Interviewer: The target is a DUF4258 domain-containing protein from Microbacterium enclense, with this sequence: MARLTGHVLTRAAQRGVSEALIKQVVQNGVRTAGNKGTSVFTQGSGRNKIRVGVDNRTGDIITVTKG

The starting design is an 84-residue minibinder: MSVKRFVINYILRKARGMRLSKKEAKRIVREGVLEYKRQTGMSSEKAQEIIDDFEDPVVMFFIENGEEESAEKAVRFFEDVYGD

Folding the sequences together gives this model.
């Protein structure tokens, strides 16, 4: 899981989404329930919309999208 | 045409009327990127980068929408994520 989180952070950074921004979205974004024990935190709109998918059991970041 | 638009169109063509699992969606994305590579001469390294980049939208789609969703719904999601 740490390896997958590392890959996720690397790809997010390539899209202009820093680890700091990910943490801000998790702290301040709108939370919705995802499937299979996950949550999605969303902040922003349009092309600046950031989604962060989190595993509720572990707290791991599963995936990040922008746009 | 961008590689991302090409792959989105490829998904629709190959999976129209089907319901997709996460595994099948990943397979079709890889196929689409490799077809784009064949048509354009894109390097294998660049093609792999694009395949890897699609991982996040694919996983996010199934987190938000669940398994066995329509290809049409997946295409709309990818269009939101990549623009246009």
């Amino acid at each position: 899981m740490a390896r997958l989180t590392g890959h996720v952070l690397t790809r997010a950074a390539q899209r202009g989404v820093s680890e700091a921004l990910i943490k801000q979205v998790v702290q301040n974004g709108v939370r919705t329930a995802g499937n299979k024990g996950t949550s999605v935190f969303t902040q922003g709109s349009g092309r600046n919309k950031i989604r962060v998918g989190v595993d509720n059991r572990t707290g791991d970041i599963i995936t990040v999208t922008k746009g | 045409m961008s590689v991302k638009r090409f792959v989105i169109n490829y998904i629709l063509r190959k999976a129209r009327g089907m319901r997709l699992s996460k595994k099948e969606a990943k397979r079709i994305v890889r196929e689409g990127v490799l077809e784009y590579k064949r048509q354009t001469g894109m390097s294998s390294e660049k093609a792999q980068e694009i395949i890897d980049d699609f991982e996040d939208p694919v996983v996010m789609f199934f987190i938000e929408n669940g398994e066995e969703e329509s290809a049409e719904k997946a295409v709309r999601f990818f269009e939101d994520v990549y623009g246009d």

Where do the two meet?

Designer: Every structure and outcome here is computed by a model that scores the interface, and none is measured. The binder's third helix lies across target strands carrying Asn35, Val40, Arg51, Ile62, Thr63 and Thr65, beside a target helix bearing Arg11 and Arg15. The binder's Pro57, Val59, Met60 and Ile63 provide packing, while its Asp53, Asp56 and Glu64 form salt bridges with the arginines.

Interviewer: What happens with glycine in place of Asp52 and methionine in place of Glu64 in the binder's third helix, plus phenylalanine in place of Tyr82 in its fourth?

Designer: Predicted affinity falls sharply, and the model cannot place the binder reliably. Methionine cannot keep Glu64's salt bridge to target Arg51, and glycine tends to loosen helices, but this design cannot separate the edits.

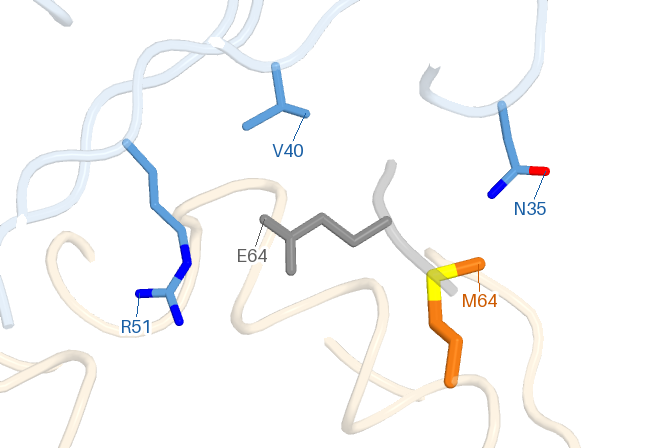
Methionine in place of Glu64, laid onto the starting pose near target Asn35, Val40 and Arg51, with the old side chain gray, the new one orange and the target's residues blue. Here and below, any dashes link polar atoms that lie close in one sampled model; only those that persist from model to model count as bonds in the text.

Interviewer: And phenylalanine in place of Tyr82 alone?

Designer: That is also predicted to be strongly deleterious, leaving the pose uncertain. The edit removes just a hydroxyl, and Tyr82 only grazes target Arg47, so the contacts do not explain the loss.

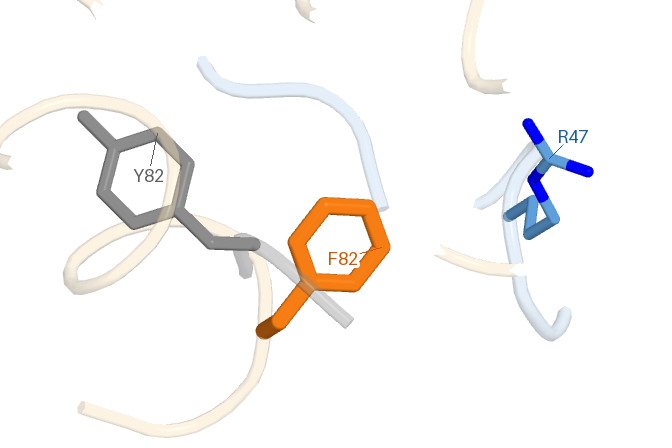
Phenylalanine in place of Tyr82, beside target Arg47.

Interviewer: What about arginine in place of Gln48, in the third helix?

Designer: It is far inferior by the score, with no dependable pose. Gln48 has no lasting contact with the target. Extra positive charge might be unwelcome near an arginine-rich site, but that is only a guess.

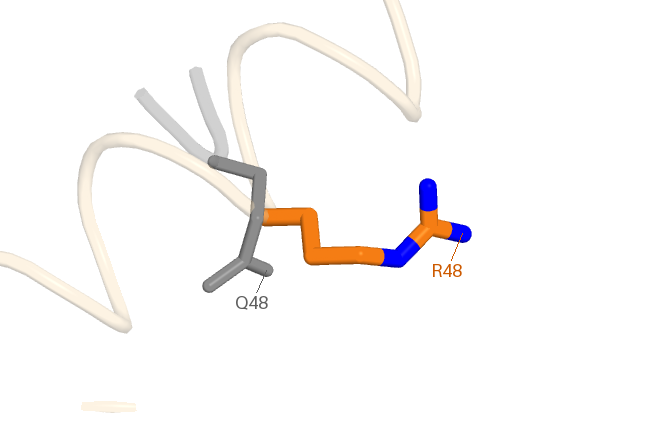
Arginine in place of Gln48, with no target residue close enough to show.

Interviewer: How does threonine in place of Val59, in the same helix, fare?

Designer: Predicted affinity rises greatly, and this design replaces the start as the baseline. Threonine has valine's branched shape and still rests against target Thr63, a polar neighbour that its hydroxyl may suit. Elsewhere, binder Glu67 gains packing and a salt bridge with target Lys36, while binder Phe62 and Ile63 give up some hydrogen bonding to target Asn35.

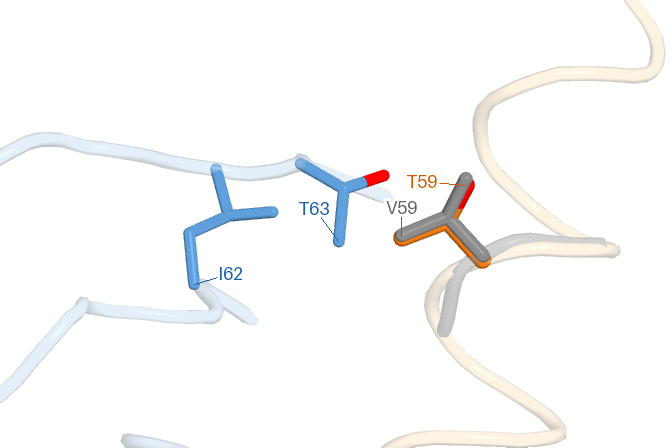
Threonine in place of Val59, with target Ile62 and Thr63.

Interviewer: With Thr59 kept, what does alanine in place of Glu55 do, one turn earlier?

Designer: It is expected to reduce affinity substantially. Glu55 brushes target Arg11, whereas alanine makes no consistent contact. Binder Asp53 also loses its salt bridge to target Arg15, though binder Asp80 gains one to target Arg51. Negative charge near Arg11 and Arg15 may matter more than that light touch suggests.

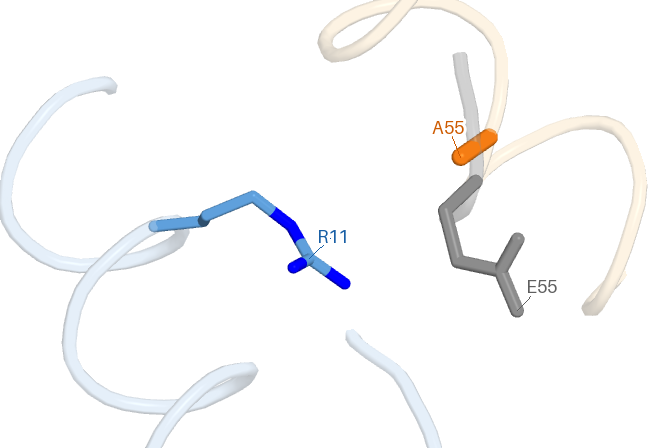
Alanine in place of Glu55, near target Arg11.

Interviewer: Suppose the third helix has phenylalanine in place of Asp56 and serine in place of Phe62, and the fourth has glutamate in place of Phe77.

Designer: Predicted affinity falls steeply, and no clear pose emerges. In the baseline, Asp56 pairs with target Arg11 and Arg15 and hydrogen-bonds to target Thr63. Phe77 leans on target Arg51, and Phe62 skims target Asn35. Crowding at position 56 or the loss of either existing ring could be responsible.

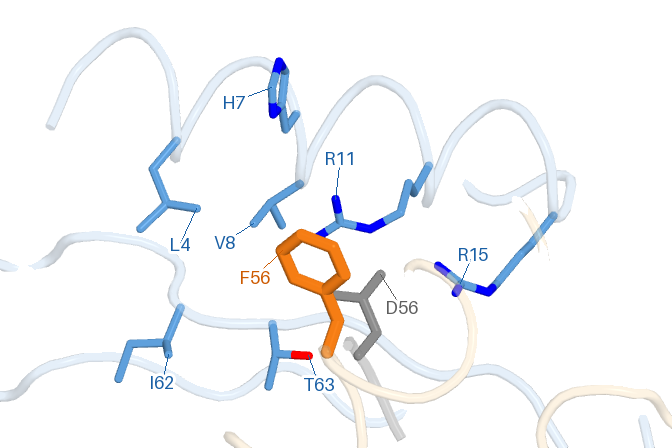
Phenylalanine in place of Asp56, laid onto the baseline pose near target His7, Arg11, Arg15 and Thr63.

Interviewer: What about leucine in place of Ile63, late in the third helix?

Designer: This edit is expected to enhance affinity, and it joins Thr59 in the baseline. Leucine keeps the backbone-to-backbone hydrogen bond with target Asn35 and the packing against target Ile62, and it also reaches target Thr38. Moving the branch one carbon outward seems to fit this patch of the strands better.

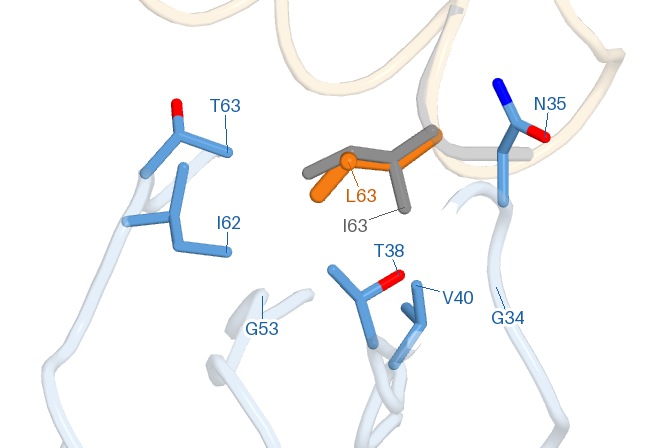
Leucine in place of Ile63, among target Asn35, Thr38, Val40 and Ile62.

Interviewer: Take three neighbours in that helix: histidine in place of Glu55, tryptophan in place of Asp56 and leucine in place of Pro57.

Designer: The design is far inferior by the score, and its placement is unreliable. It removes two acids near target Arg11 and replaces the proline lying against target Thr65. Lost charge and added bulk are both plausible causes.

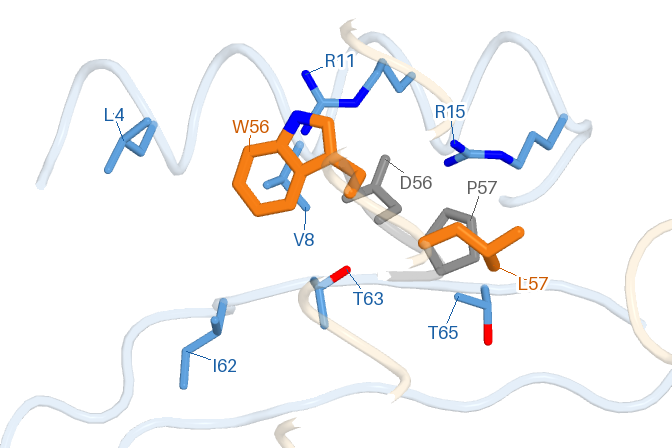
Tryptophan in place of Asp56 and leucine in place of Pro57, laid onto the baseline pose near target Arg11, Arg15, Thr63 and Thr65.

Interviewer: And histidine in place of Pro57, tyrosine in place of Met60 and, at the binder's tail, tryptophan in place of Asp84?

Designer: Together they are predicted to be highly deleterious, with no settled pose. Met60 sits at the centre of the interface, touching target Val40, Arg51, Val52, Thr63, Val64 and Thr65. A rigid ring may fit there less well than flexible methionine. But Pro57's packing is also at stake, as is Asp84's faint contact with target Arg47, so the cause stays open.

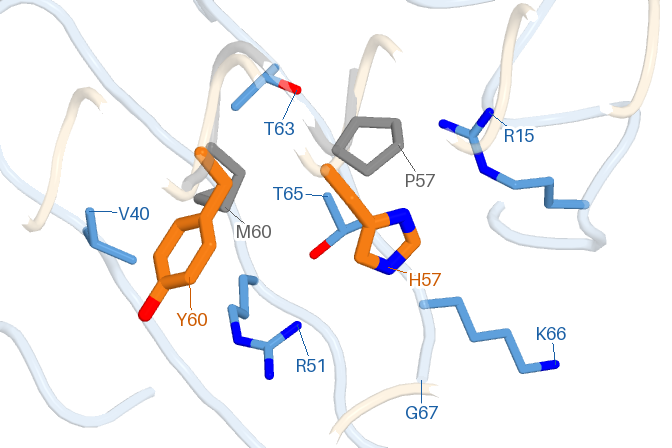
Tyrosine in place of Met60 and histidine in place of Pro57, with target Arg15, Val40, Arg51, Thr63 and Thr65.

Interviewer: What does aspartate in place of Glu67 do, in the loop after the third helix?

Designer: Predicted affinity falls a long way, and the pose becomes doubtful. Glu67 lies along target Lys36. Aspartate keeps the charge but is one carbon shorter, which suggests that reach matters here.

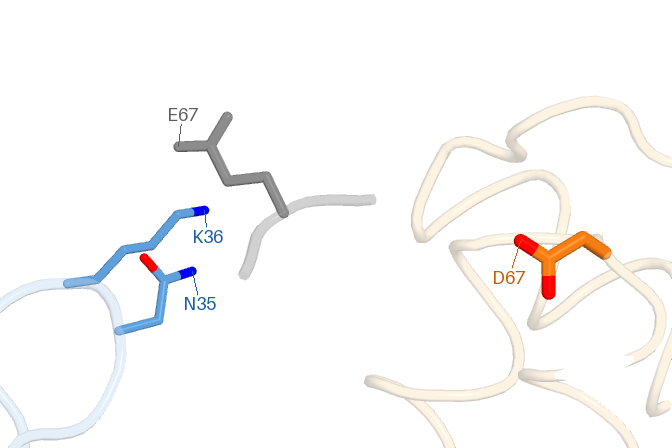
Aspartate in place of Glu67, laid onto the baseline pose beside target Asn35 and Lys36.

Interviewer: How about alanine in place of Pro57?

Designer: It is expected to reduce affinity greatly. Proline sits against target Thr65, which alanine hardly reaches, and binder Asp53 loses a backbone hydrogen bond with target Arg15. Alanine usually suits helices better, but here the proline ring may supply both packing and a useful local backbone shape.

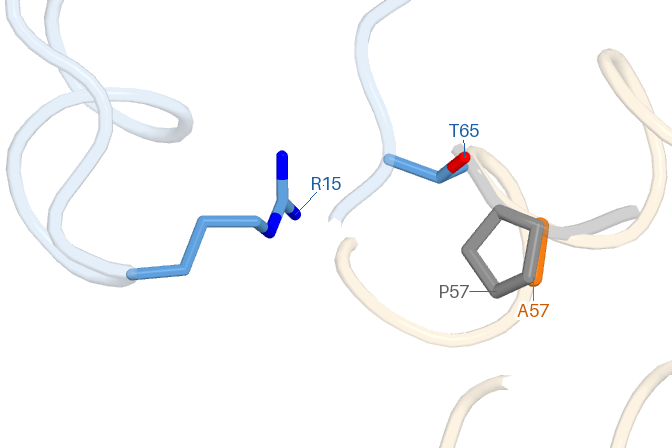
Alanine in place of Pro57, with target Arg15 and Thr65.

Interviewer: Consider leucine in place of Glu55, glutamine in place of Leu63 and arginine in place of Glu67.

Designer: That design is much inferior by the score and has no trustworthy pose. Glutamine brings a polar group to where Leu63 meets target Thr38 and Ile62, arginine puts a like charge beside target Lys36, and an acid near target Arg11 disappears. Any of these could contribute.

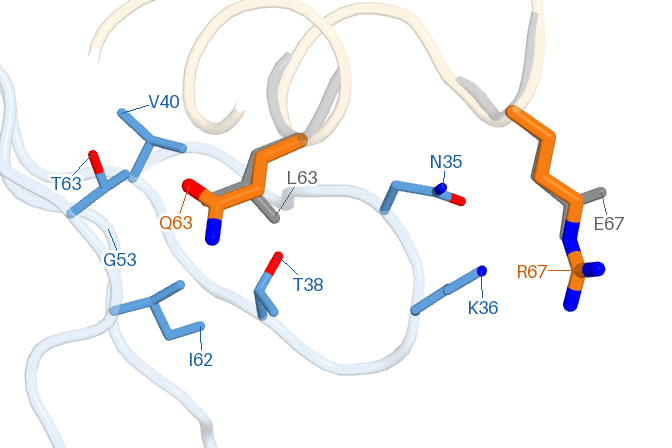
Glutamine in place of Leu63 and arginine in place of Glu67, laid onto the baseline pose near target Asn35, Lys36, Thr38 and Ile62.

Interviewer: What of asparagine in place of Glu55, lysine in place of Glu64 and valine in place of Glu67?

Designer: Predicted affinity falls heavily, and the binder's position is unresolved. These glutamates face target Arg11, Arg51 and Lys36, respectively. Removing them all, and reversing the charge opposite Arg51, probably spoils the match with this positive surface.

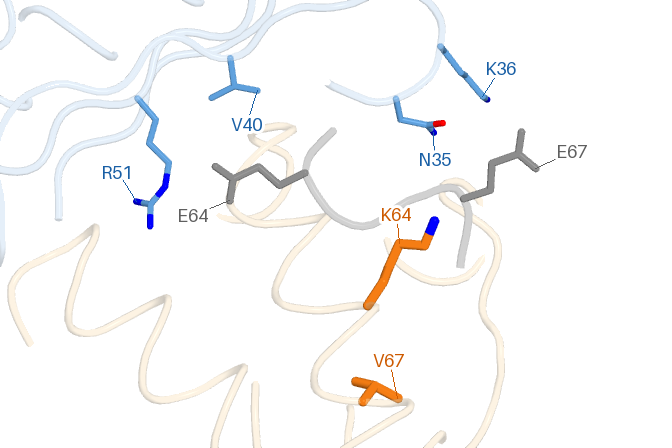
Lysine in place of Glu64 and valine in place of Glu67, laid onto the baseline pose near target Lys36, Val40 and Arg51.

Interviewer: And tryptophan in place of Asp56 by itself?

Designer: It is predicted to be severely deleterious, again without a reliable pose. Tryptophan cannot reproduce aspartate's salt bridges to target Arg11 and Arg15, and it may be too large for the space between those arginines and target Thr63.

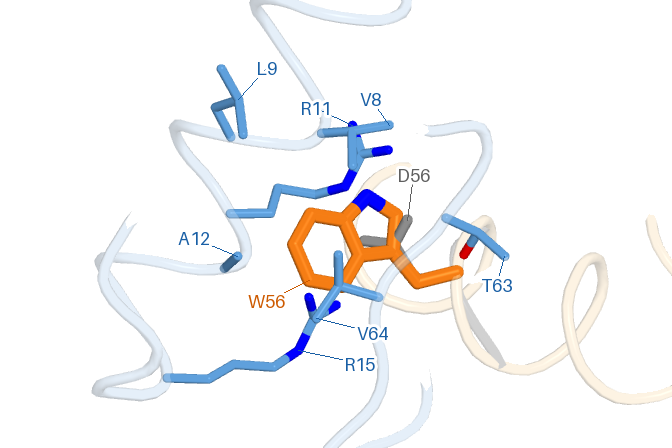
Tryptophan in place of Asp56, laid onto the baseline pose near target Val8, Arg11, Arg15 and Thr63.

Interviewer: What comes of arginine in place of Gln48, alanine in place of Asp56 and, in the fourth helix, isoleucine in place of Val81?

Designer: Predicted affinity rises, and all three edits enter the baseline. Ala56 gives up aspartate's salt bridges and hydrogen bonds, only brushing target Arg15, Thr63, Val64 and Thr65. Where Val81 grazed target Arg51, Lys66 and Gly67, the larger isoleucine packs against Thr65 and Gly67. Binder Glu64 also gains contact with target Val40.

No single edit can take the credit. Still, the charge at position 56 is dispensable in this combination, so bulk is the likelier trouble with the aromatic rings there. The contacts do not explain why Arg48, still away from the target, is now tolerated.

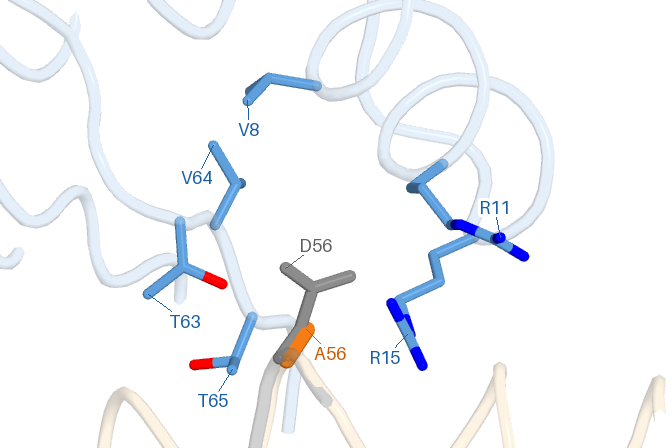
Alanine in place of Asp56, with target Arg11, Arg15, Thr63, Val64 and Thr65.

Interviewer: On that baseline, what about isoleucine in place of Leu63, restoring the starting residue?

Designer: It is expected to reduce affinity sharply, and the model no longer finds a convincing pose. This agrees with leucine fitting better against target Thr38 and Ile62, although earlier designs hold a pose with isoleucine, so the size of the loss is unexplained.

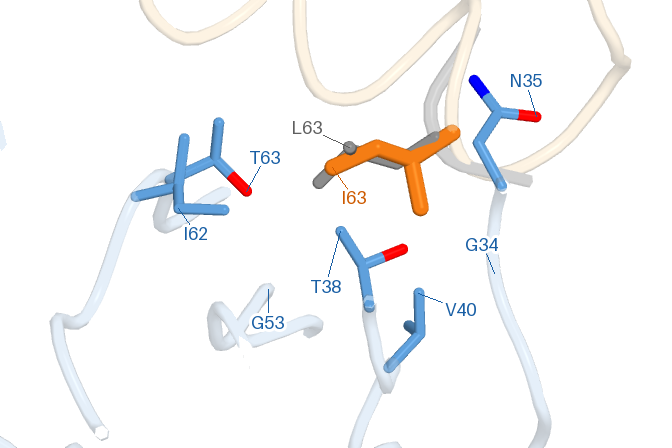
Isoleucine in place of Leu63, among target Asn35, Thr38, Val40 and Ile62.

Interviewer: Which design is best overall?

Designer: The one that carries Arg48, Ala56, Thr59, Leu63 and Ile81. It is far superior to the start by the score, and its interface is predicted with confidence. Its sequence is: MSVKRFVINYILRKARGMRLSKKEAKRIVREGVLEYKRQTGMSSEKAREIIDDFEAPVTMFFLENGEEESAEKAVRFFEDIYGD

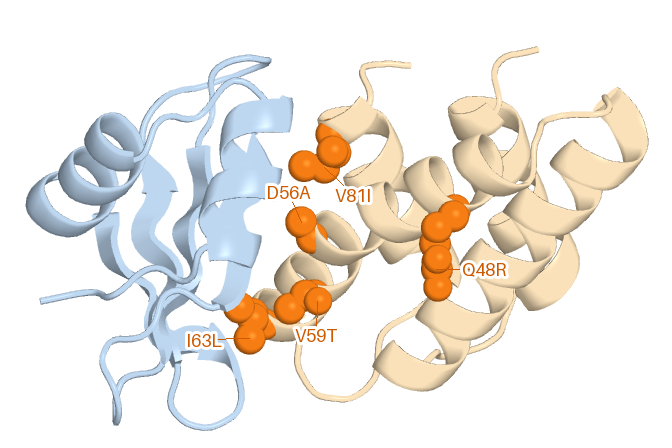
The whole final complex, with the target pale blue, the binder pale orange and the side chains that differ from the start as orange spheres.

Interviewer: So what does this target want from a binder?

Designer: The predictions favor a helix packed closely across the target's strands. On the binder, that means proline at 57 against target Thr65, threonine at 59 against target Thr63, methionine at 60 in the centre, and leucine at 63 against target Thr38 and Ile62, its backbone bonded to Asn35. From the fourth helix, Phe77 adds hydrophobic packing against target Arg51, and Ile81 against target Thr65 and Gly67.

Around that core they favor acids: binder Asp52, Asp53, Glu64 and Glu67 pair with target Arg11, Arg15, Arg51 and Lys36, respectively, and position 67 prefers glutamate's length. They also favor keeping the binder's Glu55 and Tyr82, despite their light contacts. They weigh against aromatic bulk at 56, where small alanine is accommodated, and against isoleucine at 63. On the weaker evidence of combined edits, they also disfavor a ring at 60, a polar side chain at 63 and positive charge at 64 or 67.